# Editing a nanobody against a phage tail fiber protein

The target is a tail fiber protein, or possibly one domain of it, from an unclassified tailed bacteriophage (Caudoviricetes).

Target sequence: MSKTDFLYFCPFAIGFFHPIANKDAINDSMKKIDSGVASKYIGLNPEGFSLGADDNGLPTWVKIKLSKDEIFNSEMNALNATYDKAMTDLSVEYNIALARDRSTETEKVKAISDKITALDGKYEADQTVISNKYFGE

Starting nanobody: QVQLVESGGGLVQPGRSLRLSCAASGYDIRRNRVAWYRQAPGKQRELVASILNIFSIDYADSVKGRFTISRDNGKNTVYLQMNSLKPEDTAVYYCNVLLFNYWGQGTQVTVSS

Predicted structure:
């Protein structure tokens, strides 16, 4: 796409339009924005913000408002991913040790089983920390 | 909103079996510890069994060997299989997701001749 001195910003679609490549989409509600200024809004959003329009129809960063439930679910999903990875790794280690030792009573197999028990204990504690952060007293 | 609905209670003779169900809606409980409690008239509510996963199950001493807690992750449901029922098992049985401390209305189990 050819470099240009400006882009059009649509305050309703919340997006930038090229004056040549998107010519047929341009309308009177859009604002010309210097390409240097527009580039600040085309890349990655700052953490916690999304692109929006101000009262004058110009691009601005708008703080994303997540509900307490959405934040809680996000943190729980991250915890679950960490736990799943750790449990998968221990399960593989357990199965290899069991296959080699051919007994559940060896020191190696029992040590891995203890790590699984500890992982489950930590998982419950971490669930409680997250729950108390958002719903606890 | 989490809702827990207990079912499967009833009147049975000593030695018979019942299976209680705790169905959850409004939240996926597959990753949470779920417990069965019971409360007889005039007594404090007591823990009967709890389950996080098949490797982390607890039972009250009074029910070990007779009761089995399990879950069906496909149905978001936890079960309590109660075998060899005794009059002492008579109570209202409640399920609870420990993380939220939510209690349903319970299901009555009565063991009597």
């Amino acid at each position: 796409m050819s470099k240009t001195d400006f882009l059009y910003f649509c305050p309703f679609a919340i997006g930038f339009f090229h004056p040549i490549a998107n010519k047929d989409a341009i309308n009177d509600s859009m604002k010309k924005i210097d390409s240097g200024v527009a580039s600040k809004y085309i890349g990655l959003n700052p953490e916690g913000f999304s692109l929006g329009a101000d009262d004058n129809g110009l691009p601005t960063w708008v703080k994303i408002k997540l509900s307490k439930d959405e934040i809680f679910n996000s943190e729980m999903n991250a915890l679950n991913a960490t736990y799943d990875k750790a449990m998968t790794d221990l399960s593989v280690e357990y199965n290899i040790a069991l296959a080699r030792d051919r007994s559940t009573e060896t020191e190696k197999v029992k040590a891995i089983s203890d790590k699984i028990t500890a992982l489950d204990g930590k998982y419950e504690a971490d669930q409680t920390v997250i729950s108390n952060k958002y719903f606890g007293e | 909103q989490v809702q827990l609905v207990e079912s499967g209670g009833g009147l049975v003779q000593p030695g018979r079996s019942l299976r209680l169900s705790c169905a959850a809606s409004g939240y996926d409980i597959r990753r949470n510890r779920v417990a069965w409690y019971r409360q007889a008239p005039g007594k404090q509510r007591e823990l009967v069994a709890s389950i996080l996963n098949i490797f982390s199950i607890d039972y009250a001493d009074s029910v070990k060997g007779r009761f089995t807690i399990s879950r069906d992750n496909g149905k978001n449901t936890v079960y309590l299989q109660m075998n060899s029922l005794k009059p002492e098992d008579t109570a209202v049985y409640y399920c609870n997701v420990l993380l939220f401390n939510y209690w349903g209305q319970g299901t009555q189990v009565t063991v009597s001749s």

The site is helical and draws on two stretches of the target, Phe72 to Tyr94 and Ile116 to Ser131. It mixes acidic residues (Asp84, Asp120, Glu124) with aromatic rings and neutral polar groups.

All structures and binding outcomes here are computed, and none has been checked by experiment. Each trial is compared with the parent sequence, the best design up to that point. Numbering runs sequentially along each chain, without an antibody scheme.

## Trial 1: Y27V

The binder's Tyr27, in the CDR1 loop, rests against target Phe72. Replacing it with valine gives a predicted loss. The variant cannot be placed confidently on the target, so contacts offer no explanation.

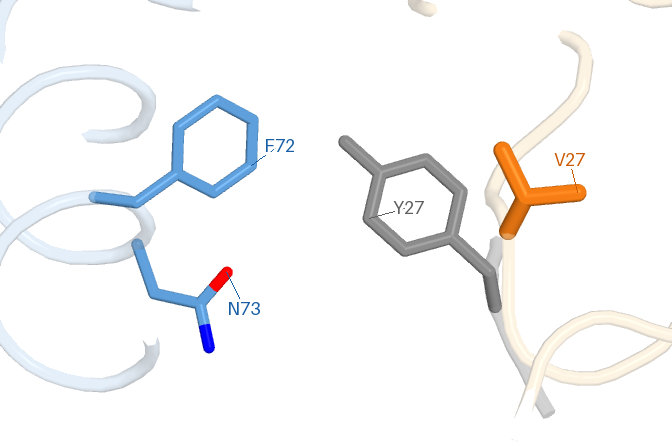
Y27V is overlaid on the parent's pose near target Phe72 and Asn73, with the old side chain gray, the new one orange and target residues blue. The close-ups each come from a single predicted structure, whose polar contacts are dashed; some don't hold up in repeat predictions, and the text doesn't count them.

## Trial 2: L99Y

In CDR3, the binder's Leu99 touches target Gln127 and Ser131, with a backbone hydrogen bond to the latter. Tyrosine here is expected to reduce affinity. No reliable pose emerges; the ring may be too bulky to lie against this helix.

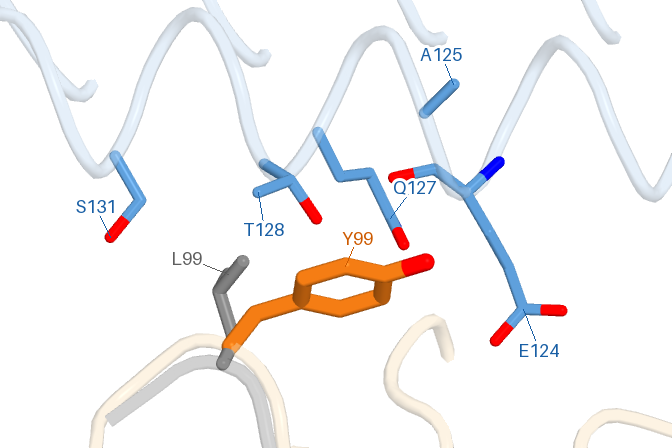
L99Y is overlaid on the parent's pose beside target Gln127, Thr128 and Ser131.

## Trial 3: Y27D

Aspartate replaces the binder's Tyr27, the ring that meets target Phe72. The result is a large predicted gain, and Y27D joins the parent sequence.

Asp27 makes no lasting target contact, while binder Leu99 picks up target Thr128. That hardly explains so large a change. Since valine fares poorly, removing the ring seems insufficient, and aspartate's charge or its influence on loop shape may matter.

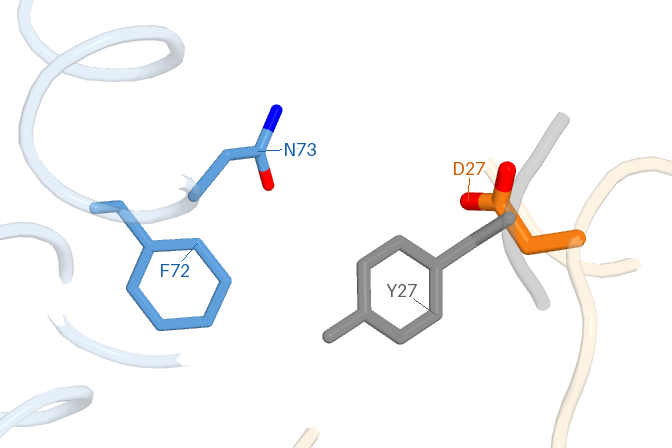
Y27D is shown with target Phe72 and Asn73.

## Trial 4: R31F

The binder's Arg31, in CDR1, lies against target Asn80, forms a salt bridge with Asp84 and has a backbone hydrogen bond to Gln127. Phenylalanine makes a far poorer predicted binder. Its placement is uncertain, but a nonpolar ring would plausibly leave Asp84 without a partner.

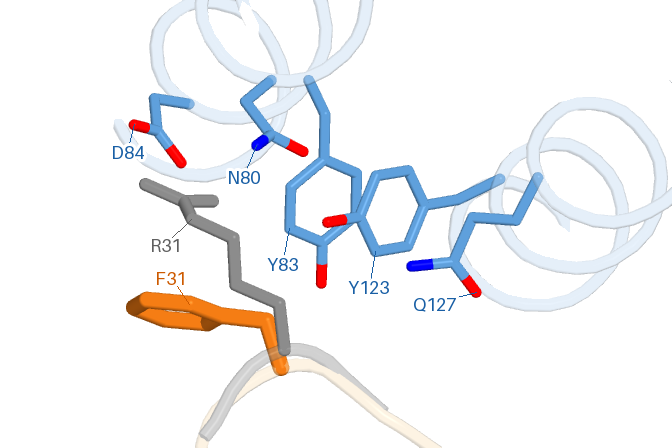
R31F is overlaid on the parent's pose among target Asn80, Asp84 and Gln127.

## Trial 5: L52K

Lysine replaces the binder's Leu52, a CDR2 residue nestled against target Asp120 and Glu124. This is expected to reduce affinity sharply, and no dependable pose is found. Although the nearby acids could attract lysine, the position may depend more on leucine's compact, nonpolar shape.

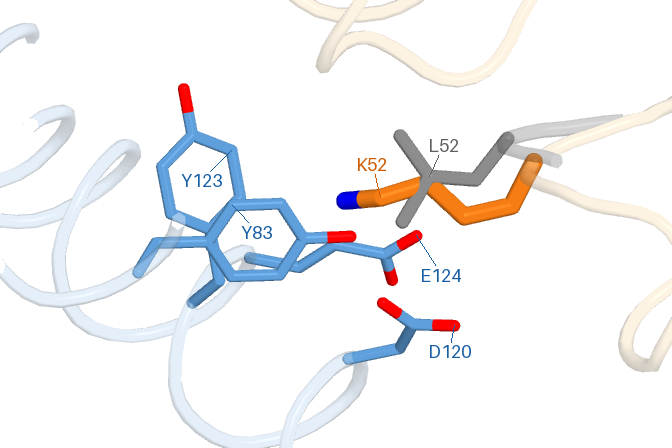
L52K is shown with target Asp120, Tyr123 and Glu124.

## Trial 6: R31H

Histidine takes the place of binder Arg31, which contacts target Asn80, Asp84 and Gln127. The variant is a better predicted binder, so the parent sequence now carries Y27D/R31H.

His31 keeps the Asn80 contact and the backbone bond to Gln127, trades the Asp84 salt bridge for a hydrogen bond, and fits against Asp84 and Tyr123. Binder Leu52 also gains target Tyr123, while Leu99 loses its Thr128 contact. A compact polar ring probably adds close packing while still satisfying the acid.

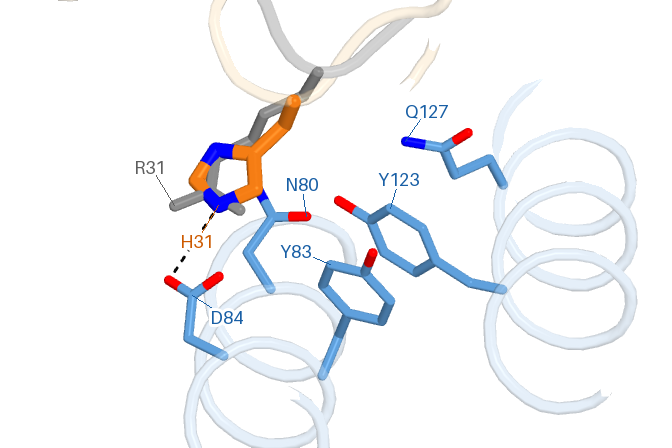
R31H is shown with target Asn80, Asp84, Tyr123 and Gln127.

## Trial 7: L52N

The binder's Leu52 now touches target Asp120, Tyr123 and Glu124. Changing it to asparagine brings a large predicted loss, with no trustworthy pose. The two side chains are similar in size, which suggests that leucine's nonpolar surface is what counts.

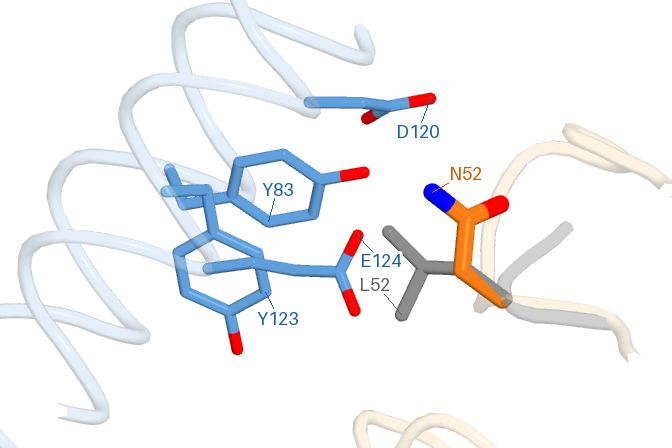
L52N is overlaid on the parent's pose near target Asp120, Tyr123 and Glu124.

## Trial 8: N53Y

In the parent sequence, CDR2 residue Asn53 hydrogen-bonds to target Tyr83 and Asp120. Tyrosine here is expected to reduce affinity greatly. The binding geometry is unresolved, but such a large ring may be unable to reproduce the short amide's bonds.

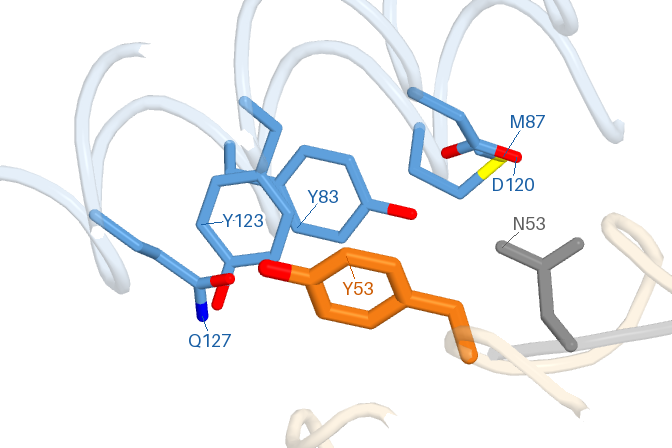
N53Y is overlaid on the parent's pose near target Tyr83, Met87 and Asp120.

## Trial 9: N53R

Arginine replaces binder Asn53, the partner of target Tyr83 and Asp120. The predicted loss is large.

Yet Arg53 touches and hydrogen-bonds to Tyr83, and forms salt bridges with target Asp84 and Asp120. These contacts do not explain the outcome. Confining a long, charged side chain may cost more than its bonds return.

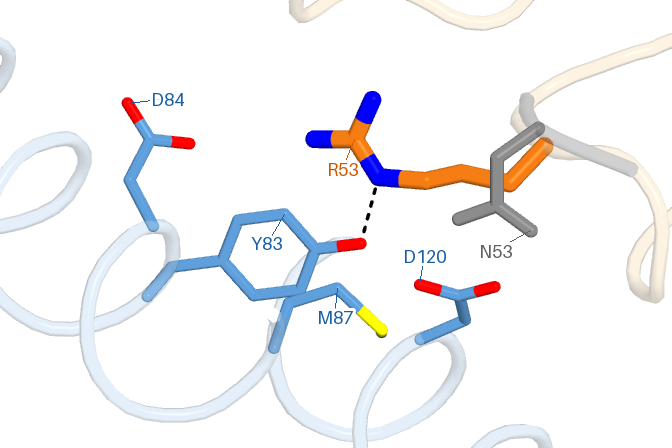
N53R is shown with target Tyr83, Asp84 and Asp120.

## Trial 10: H31Y

The binder's His31, set against target Asn80 and Tyr123 and bonded to Asp84 and Gln127, becomes tyrosine. This is a much poorer predicted binder, without a convincing pose. Tyrosine can donate a hydrogen bond, but like phenylalanine it may be the wrong shape for a space that accepts histidine or flexible arginine.

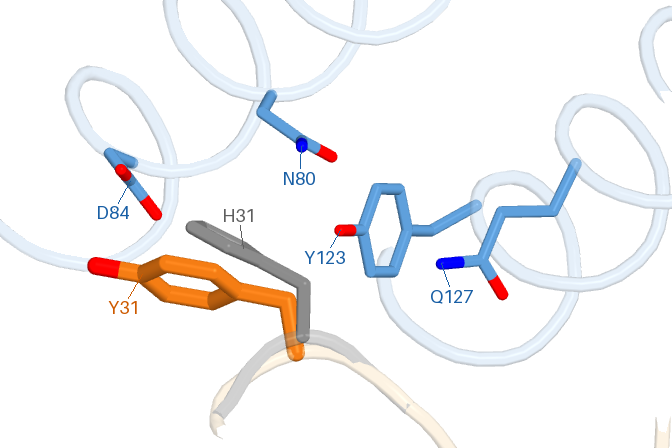
H31Y is overlaid on the parent's pose among target Asn80, Asp84, Tyr123 and Gln127.

## Trial 11: S56Y

The binder's Ser56, in CDR2, sits against target Asp120 and hydrogen-bonds to it. A large predicted loss follows its replacement by tyrosine. The pose is uncertain; the longer side chain probably carries its hydroxyl too far out to keep that bond.

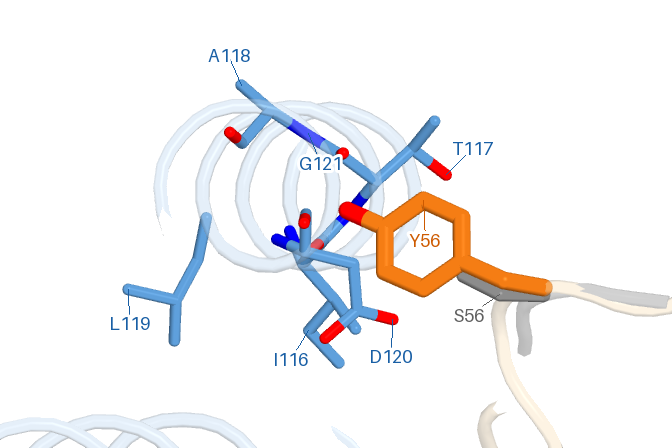
S56Y is overlaid on the parent's pose near target Ile116, Thr117 and Asp120.

## Trial 12: L99T

Threonine replaces binder Leu99, which leans on target Gln127 and Ser131. The edit is expected to reduce affinity. Thr99 makes a backbone hydrogen bond to Ser131 but lacks leucine's packing, likely because it is too short to cover the same surface.

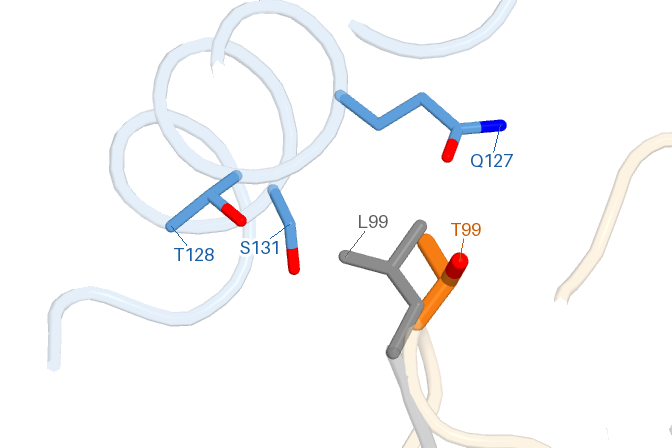
L99T is shown with target Gln127, Thr128 and Ser131.

## Trial 13: R33N

In CDR1, the binder's Arg33 lies along target Glu124 and forms a salt bridge with it. Asparagine yields a far poorer predicted binder that cannot be positioned reliably. Losing both reach and positive charge is the likely cause.

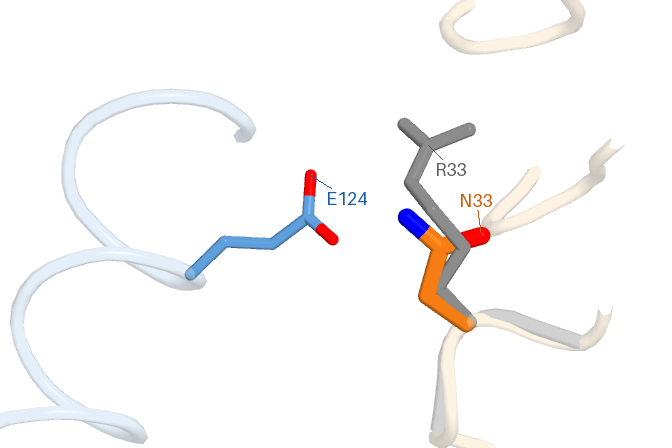
R33N is overlaid on the parent's pose beside target Glu124.

## Trial 14: N53P

Binder Asn53, with its hydrogen bonds to target Tyr83 and Asp120, becomes proline. The predicted loss is large, and no clear pose results. Proline cannot donate hydrogen bonds, and its constrained backbone may also distort CDR2.

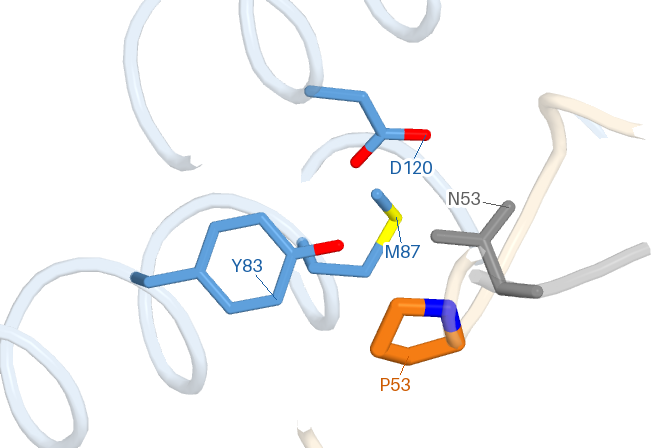
N53P is overlaid on the parent's pose near target Tyr83, Met87 and Asp120.

## Trial 15: F100L

Leucine replaces the binder's Phe100, a CDR3 ring that touches target Phe72. Predicted affinity is essentially unchanged, and the parent sequence keeps phenylalanine. Leu100 has no persistent target contact, suggesting that this aromatic pairing contributes little.

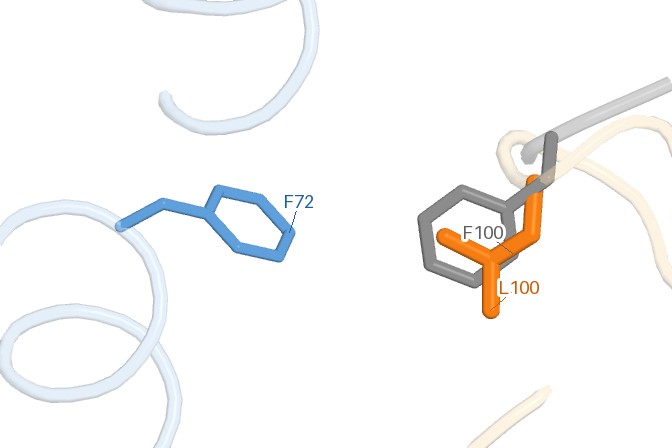
F100L is shown with target Phe72.

## Trial 16: S56H

Histidine replaces binder Ser56, a hydrogen-bond partner of target Asp120. The variant is a poorer predicted binder.

His56 only grazes target Asp120 and Glu124. Binder Phe55 gains target Met87, but Arg33 loses its packing against Glu124, as does Leu52 against Tyr123. The larger residue seems to give up serine's bond and unsettle its neighbors.

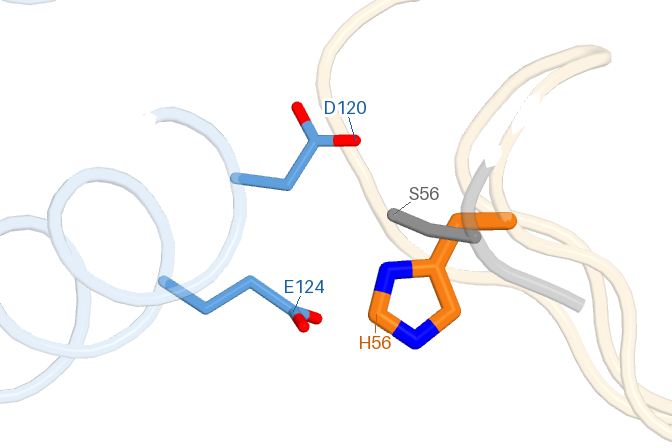
S56H is shown with target Asp120 and Glu124.

## Trial 17: L99K

Binder Leu99, against target Gln127 and Ser131, becomes lysine. This is expected to reduce affinity substantially. There is no reliable pose to inspect, but a charged tip may be poorly accommodated on this neutral patch.

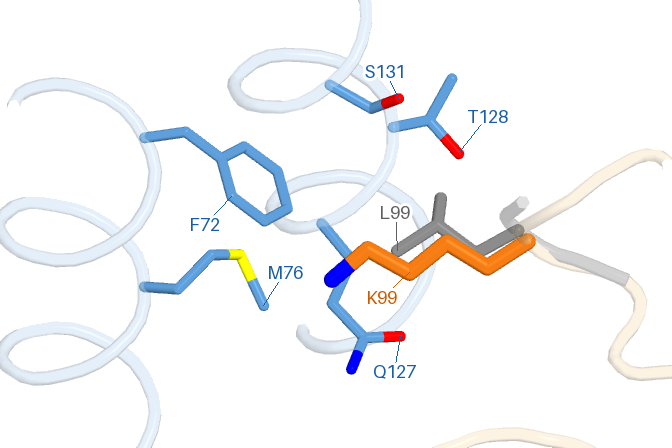
L99K is overlaid on the parent's pose near target Gln127, Thr128 and Ser131.

## The final design: Y27D/R31H

The best design carries Y27D/R31H. It is a far better predicted binder than the starting nanobody, and its interface is modeled with moderate confidence.

Final sequence: QVQLVESGGGLVQPGRSLRLSCAASGDDIRHNRVAWYRQAPGKQRELVASILNIFSIDYADSVKGRFTISRDNGKNTVYLQMNSLKPEDTAVYYCNVLLFNYWGQGTQVTVSS

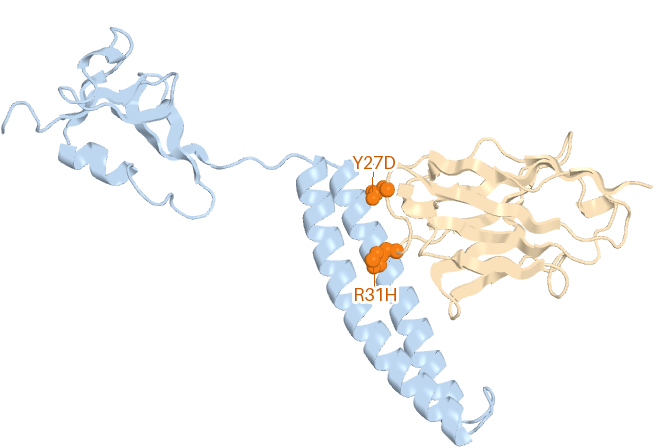
The final complex has the target in pale blue, the binder in pale orange and the Y27D/R31H side chains as orange spheres.

## What this target wants from a binder

The predictions favor well-fitted polar partners for the target's acids. Binder His31 serves target Asp84, the short Asn53 and Ser56 serve Asp120, and the long, positive Arg33 serves Glu124.

Nonpolar side chains complete the modeled interface. Leucine is preferred at binder position 52, beside target Tyr123, and at 99, against Gln127 and Ser131. Binder Phe55 meets target Tyr94 and Ile116, though no edit tests its importance. Contact with target Phe72 appears less important: binder position 100 tolerates leucine, and 27 favors aspartate despite its lack of a steady contact.

The predictions argue against six-membered aromatic rings at binder positions 31, 53, 56 and 99, against proline at 53 or histidine at 56, and against asparagine at 33 or 52 or threonine at 99. They also disfavor added positive charge at 52, 53 and 99. Even on this acidic site, fit seems to matter more than the chance of another salt bridge.